# Mutating a minibinder against a DUF5678 domain-containing protein

Target, a DUF5678 domain-containing protein: MNQREDTDIYQNVNIHHIASEGRKIYDRIKEKYIAEKGKFLAIDIESSDVFLGDSNSEAVEVAKNKYPDHVFYVVRIGYSAAERLASMAL

Starting binder: MKILSESKRKFVAQMLEYSIEQIAKSDLEDIKIEELPFVAGGNPEMADIIEGARIILIRKIKEKKINVKKLSEEEKEKLIQEVIKEWEEEN

The two are predicted to dock like this:
Amino acid sequence: MNQREDTDIYQNVNIHHIASEGRKIYDRIKEKYIAEKGKFLAIDIESSDVFLGDSNSEAVEVAKNKYPDHVFYVVRIGYSAAERLASMAL
Amino acid sequence: MKILSESKRKFVAQMLEYSIEQIAKSDLEDIKIEELPFVAGGNPEMADIIEGARIILIRKIKEKKINVKKLSEEEKEKLIQEVIKEWEEEN
Repeated sequence: MNQREDTDIYQNVNIHHIASEGRKIYDRIKEKYIAEKGKFLAIDIESSDVFLGDSNSEAVEVAKNKYPDHVFYVVRIGYSAAERLASMAL
Repeated sequence: MKILSESKRKFVAQMLEYSIEQIAKSDLEDIKIEELPFVAGGNPEMADIIEGARIILIRKIKEKKINVKKLSEEEKEKLIQEVIKEWEEEN
């Protein structure tokens, strides 16, 4: 099955909206993933589903299997700049 | 040498602009690419393209000692297009 819509899913993408909603989802769930530090999450903002991978592309590949026409927020567990600032303050 | 389609090029440019904003807001002097979240489609190839382009962006910022907080919109666009051109030349 050819997913020809992959190039079309980049049209009219609101990156700031996806990043804002994805960050909110990540902030709510990140404590569940402490043991997975260094791995990557692809986050679907419409469903709030998260998908784990050993690389950015692997996380996206796993997410694509369930949501082939979505654009995902991708974050490395335990390595975001905001997490570093919070950790240093503690 | 790979040449990005117009739609992919536009998305990569938008992601690079977002990455510049992330770097400017972080106030961290030694930002690593893995510390910057990004947006990617359901295409693993696009995730790899964005990762590669962001590596080039960070390299150029460090080598040219660019103060991303002081870039005009015109300077930002020029930097983004230079990064994409270099990505295409390297891939």

Nothing here is measured; all structures and effects on binding are computed predictions.

## The binder's strand and flanking loops

Suppose the binder receives Ser26→Glu, Gly41→Glu and Gly42→Asp. Would that be an upgrade for predicted binding?

No, a large downgrade. The two glycines follow the strand, with Gly42 hydrogen-bonding to the backbone of target His70. The variant cannot be placed reliably, perhaps because this loop needs glycine's flexibility. The starting design remains the parent sequence, which only an improvement replaces.

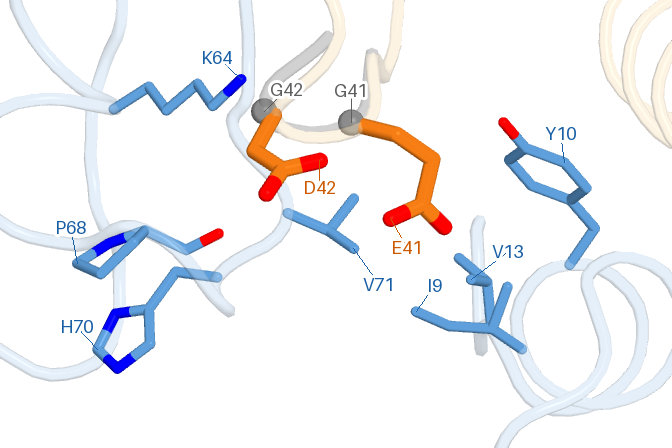
Gly41→Glu and Gly42→Asp near target Tyr10 and His70, with old side chains gray, new ones orange and target residues blue. Throughout, dashed lines are the polar contacts of just the one model drawn; the discussion ignores those that don't recur across predictions.

True or false: Phe38→Met, Val39→His and Ala47→Gln together strengthen predicted binding.

False; it gets weaker, and no dependable complex emerges. Val39 had nestled against target Ile15, Ile18 and Val71, a greasy patch that probably suits polar histidine poorly, though any of the mutations could be responsible.

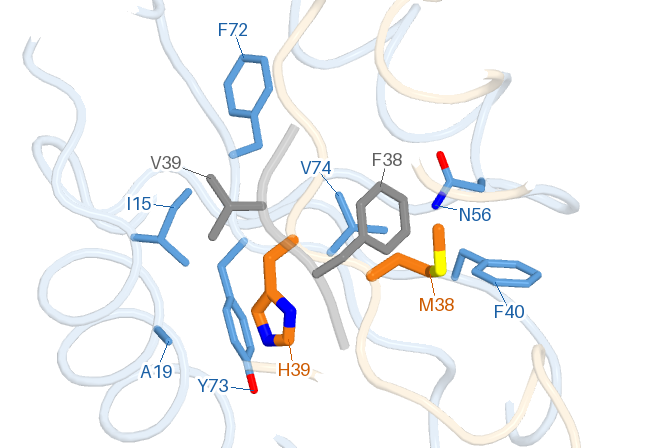
Phe38→Met and Val39→His near target Ile15, Asn56 and Val74.

True or false: with Glu35→Ile, Asp48→Phe and Glu51→Leu, the binder is predicted to hold less tightly than the parent sequence.

True, less tightly. Leu51 gains packing against target Asn56, but position 35 loses its salt bridge to target Arg84 and backbone bond to Ala81, and position 48 its hydrogen bond to target Ser57. Hydrophobic surface apparently cannot repay those losses.

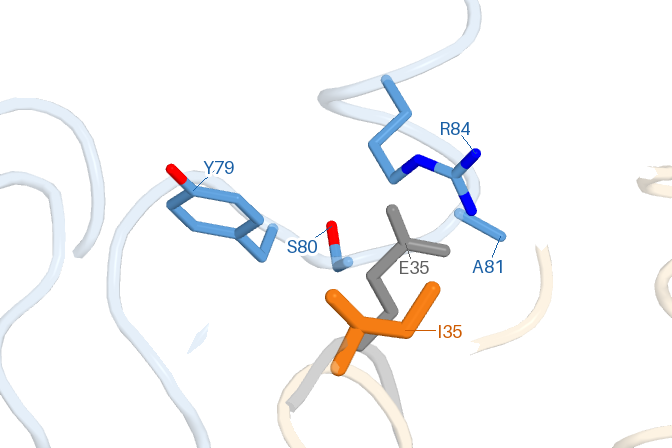
Glu35→Ile near target Tyr79, Ala81 and Arg84.

Suppose we swap in Phe38→Ile alone. Is that a predicted upgrade?

Yes, and it enters the parent sequence. Both residues touch target Asn56 and Val74 and pair with the Val74 backbone, while binder Glu35 now also rests against target Ala81. Isoleucine branches at its beta carbon, which favors extended backbones, so it may steady the strand.

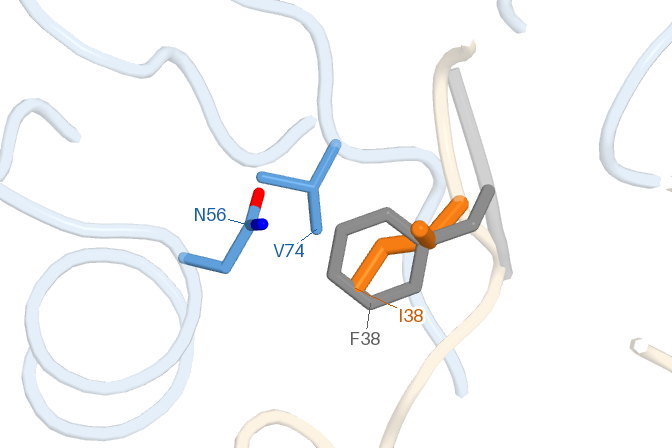
Phe38→Ile beside target Asn56 and Val74.

True or false: Tyr18→Gln, Glu21→Thr and Glu35→Lys strengthen modelled binding.

False; it gets much weaker. Tyr18 covered target Ile15, His16 and Ala19, whereas glutamine only grazes the first two, and Thr21 drops the hydrogen bond to target His16. Lys35 puts a positive charge beside target Arg84, likely turning attraction into repulsion.

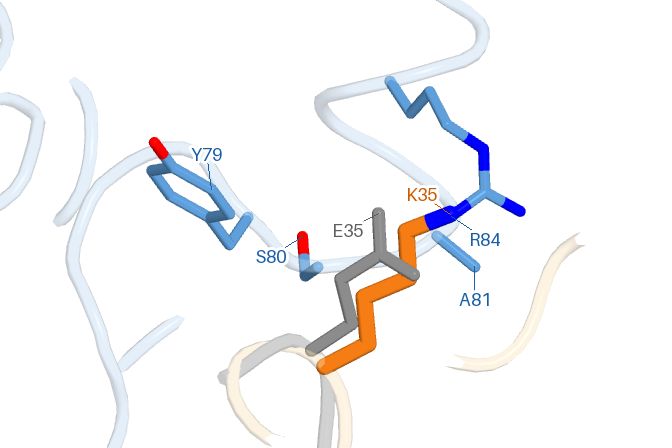
Glu35→Lys near target Tyr79 and Arg84.

True or false: the Pro37→Ala variant is expected to bind less tightly than the parent sequence.

True. The contacts do not explain it: alanine still meets target Tyr73 and Val75, and binder Gly42 even gains a hydrogen bond to target Lys64. Proline's ring may hold the approach to the strand in shape.

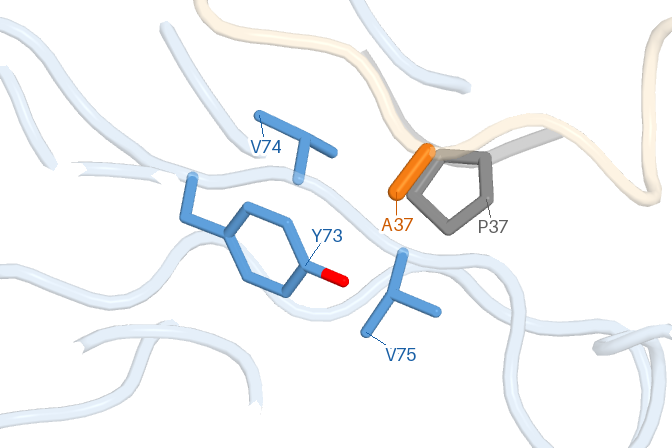
Pro37→Ala beside target Tyr73 and Val75.

Suppose Met15→Tyr, Glu35→Tyr and Pro37→Met arrive together. Would predicted binding benefit?

No, it suffers greatly. The binder shifts, with Met37 leaving target Val75 and reaching Ile15 and Ala19. Tyr35 lies against target Arg84 and Met88 without a salt bridge, and binder Tyr15 scarcely reaches target Ile15. The larger side chains may not fit the earlier arrangement.

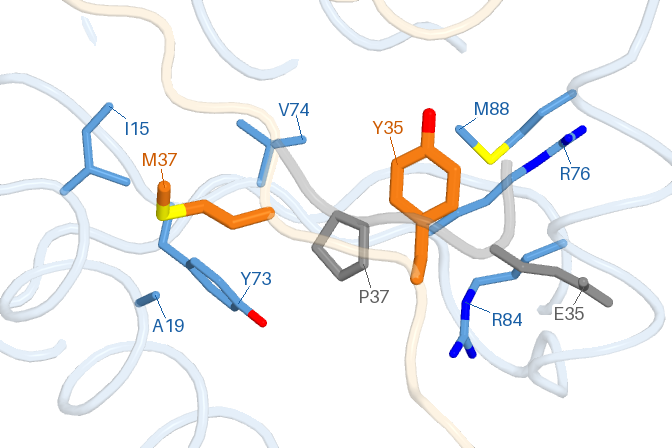
Glu35→Tyr and Pro37→Met near target Ile15, Tyr73, Arg84 and Met88.

## The first helix and the approach to the strand

True or false: Phe11→Glu, Tyr18→Phe and Glu34→Ser tighten predicted binding.

False; it becomes far weaker, and the binder's placement is uncertain. Phe11 had covered target Tyr10, Val13 and Ile15, where burying a charge is probably costly. Serine also cannot reproduce Glu34's salt bridge to target Arg76. This round cannot apportion the blame.

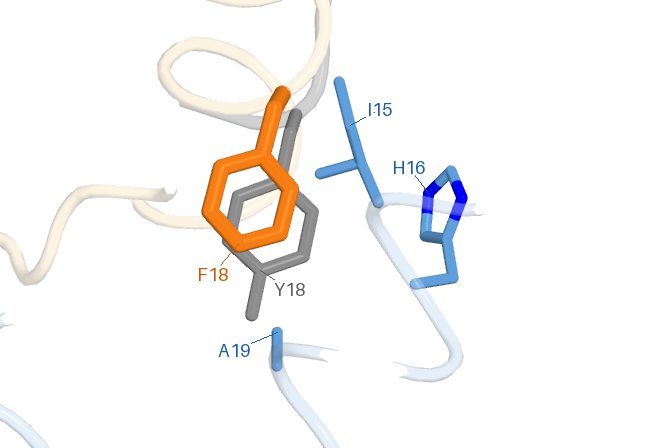
Tyr18→Phe near target Ile15, His16 and Ala19.

True or false: Pro37→Asn, Val39→Ala and Pro44→Val leave computed binding looser than in the parent sequence.

True, much looser, with no trustworthy binding position. Alanine plausibly underfills the space Val39 occupied against target Ile15 and Ile18. Both prolines also supplied contacts, Pro37 with target Tyr73 and Val75, and Pro44 with target Ser57 and Glu61.

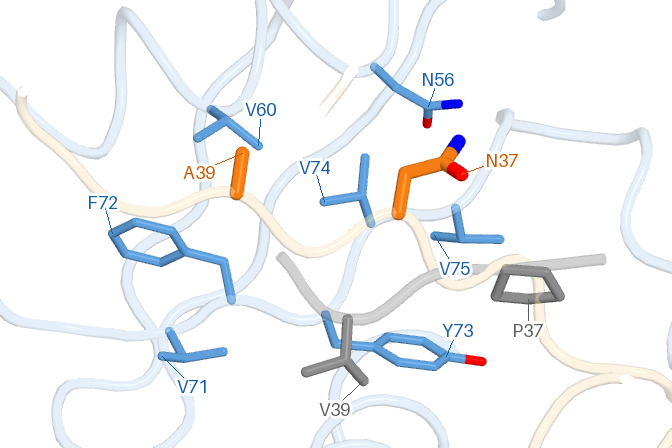
Pro37→Asn and Val39→Ala, overlaid on the earlier design's pose, near target Val71, Tyr73 and Val75.

Suppose the mutations are Ile31→Ala, Glu34→Lys and Ala40→Glu. Would that be a predicted upgrade?

No, a downgrade. Glu40 keeps the backbone pairing with target Phe72 and adds a hydrogen bond to Tyr10. In the loop, however, Lys34 loses target Arg76 and Tyr79, Ala31 makes no lasting contact, and neighboring links to target Ala81 and Arg84 break. Reversing the charge at 34 is a likely contributor.

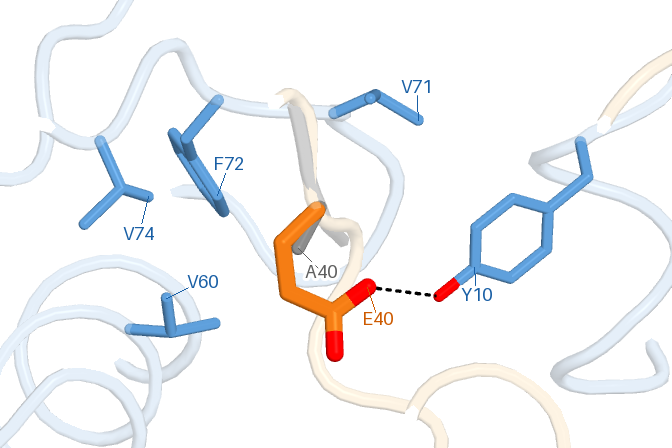
Ala40→Glu near target Tyr10 and Phe72.

True or false: Pro37→Ile strengthens modelled binding.

False; it weakens. Isoleucine gives up target Tyr73 and Val75, the binder moves, and its Ile38 loses the backbone bond to target Val74. Since alanine also fares worse, proline's shape seems to matter more than hydrophobic bulk.

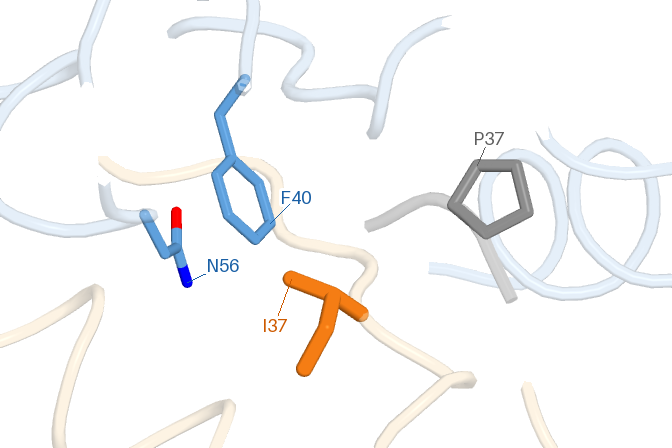
Pro37→Ile near target Phe40 and Asn56, with the old binder overlaid on the new pose.

True or false: a variant with Ser7→Lys, Tyr18→Phe and Ala40→Val is predicted to bind less tightly than the parent sequence.

False; it is predicted to bind far more tightly, and all three mutations carry forward. Lys7 adds a salt bridge to target Asp8, and binder Lys8 settles against target Thr7, although loop bonds to target Ala81 and Arg84 disappear. Phe18 keeps tyrosine's contacts, suggesting the hydroxyl is dispensable. Val40 still pairs with target Phe72 and may stiffen the strand. No mutation can claim the gain alone.

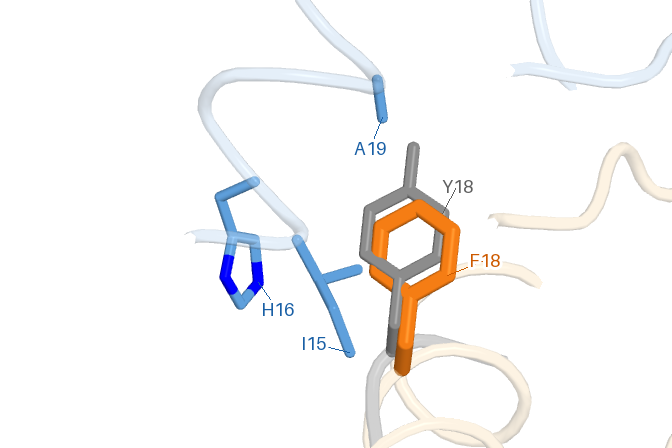
Tyr18→Phe beside target Ile15, His16 and Ala19.

## Around target Ile15 and Arg84

Suppose we introduce Phe11→Tyr, Leu28→Val and Glu35→Asp. Is an upgrade predicted?

No, more of a wash, so the parent sequence stays. Tyr11 covers the same target patch as phenylalanine. Val28 trades target Leu85 for Arg84, and Asp35 adds a salt bridge to target Arg76, without evident net benefit.

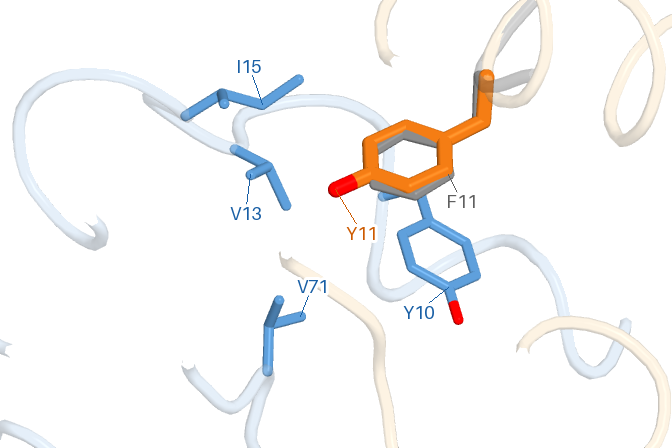
Phe11→Tyr near target Tyr10, Val13 and Ile15.

True or false: Gln14→Arg strengthens computed binding.

False; it is essentially unchanged. Where glutamine only brushed target Ile15, arginine leans on it and hydrogen-bonds to the target backbone at Tyr10 and Val13. Binder Phe11 loses target Val13, however, which may cancel the gain.

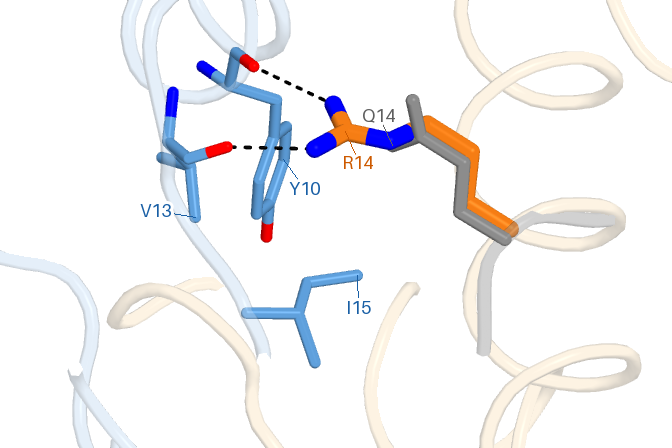
Gln14→Arg near target Tyr10, Val13 and Ile15.

True or false: Phe11→Tyr, Asp30→Lys and Glu35→Asp give looser predicted binding than the parent sequence.

False; it is tighter, and this variant becomes the parent sequence. Tyr11 preserves the aromatic contacts, Lys30 only skims target Arg84, and Asp35 forms a salt bridge with that arginine while staying against target Tyr79. Two of these mutations made no net difference alongside Leu28→Val, so the surrounding loop seems to matter.

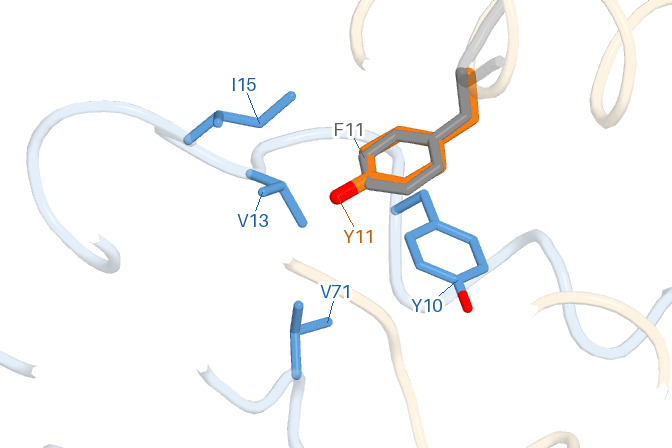
Phe11→Tyr beside target Tyr10, Val13, Ile15 and Val71.

Suppose someone swaps in Met15→Leu. Would that be a predicted upgrade?

No, a steep downgrade. Leucine still touches target Ile15, and the only loss is between binder Tyr11 and target Val13, which hardly explains so large a drop. Flexible, unbranched methionine may fit where leucine disturbs its neighbors.

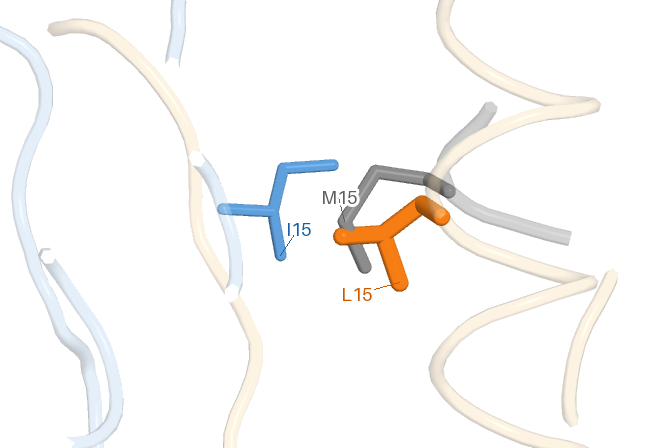
Binder Met15→Leu beside target Ile15.

## The strand and the second helix

True or false: Glu34→Asp, Val40→Ile and Ala47→Leu improve predicted binding.

False; it stays about level. Ile40 reaches target Tyr10, and Leu47 keeps alanine's contacts with target Asn56 and Ser57. The shorter Asp34 touches target Phe40 but abandons the salt bridge to Arg76. These and other scattered gains and losses appear to balance.

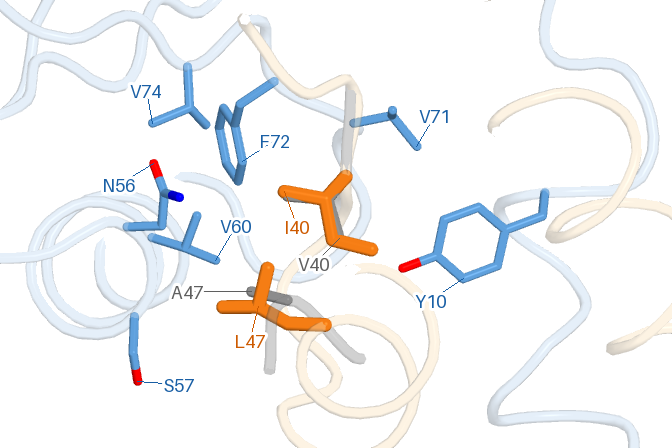
Val40→Ile and Ala47→Leu near target Tyr10, Asn56, Ser57 and Phe72.

True or false: the Ile38→His variant is modelled to bind less tightly than the parent sequence.

True, far less tightly. Histidine retains the local contacts, but binder Asp35 loses its salt bridge to target Arg84, and binder Pro37 and Pro44 part from target Val75 and Ser57, respectively. A polar ring may seat the strand less well, with effects on both sides.

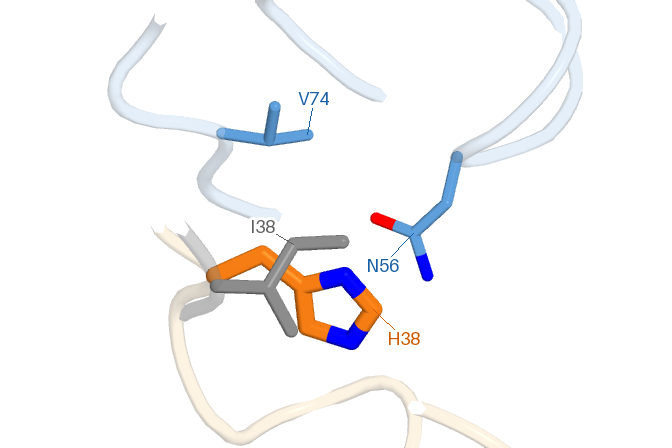
Ile38→His beside target Asn56 and Val74.

Suppose the mutation is Asn43→His. Would predicted binding gain?

No, it is roughly equal, and the mutation is not kept. Asparagine lightly touches target Asp6 and Val60, and histidine is just as peripheral beside target Asp6 and Lys64. This loop side chain probably contributes little.

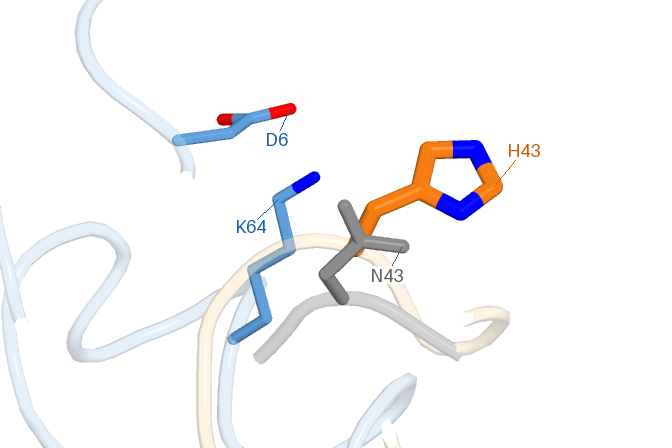
Asn43→His near target Asp6 and Lys64.

## The whole interface

The best design carries Ser7→Lys, Phe11→Tyr, Tyr18→Phe, Asp30→Lys, Glu35→Asp, Phe38→Ile and Ala40→Val, and is predicted to bind far better than the start.

Its sequence: MKILSEKKRKYVAQMLEFSIEQIAKSDLEKIKIEDLPIVVGGNPEMADIIEGARIILIRKIKEKKINVKKLSEEEKEKLIQEVIKEWEEEN

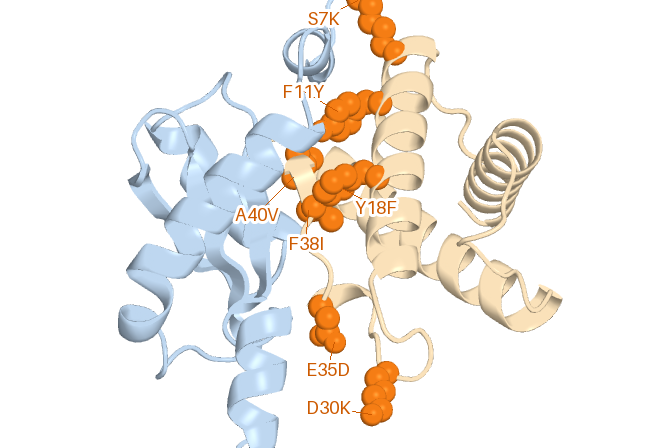
The final complex, with the target pale blue, the binder pale orange and side chains that differ from the start as orange spheres.

The predictions favor a binder strand of beta-branched hydrophobic residues, Ile38, Val39 and Val40, that pairs with the target backbone at Phe72 and Val74. Pro37 should precede it, and Gly41 and Gly42 seem safest left alone.

On the first helix, they favor aromatic rings at 11 and 18 and methionine at 15, all surrounding target Ile15, with binder Lys7 and Glu21 meeting target Asp8 and His16. Acidic residues at 34 and 35 complement target Arg76 and Arg84, while binder Pro44, Ala47 and Asp48 hold the second helix against target Ser57.

They disfavor leucine at 15, histidine at 38 and replacing Pro37. Less certainly, because the mutations come in groups, they also argue against polar replacements for the rings at 11 and 18, histidine or alanine at 39, and lysine at 34 or 35.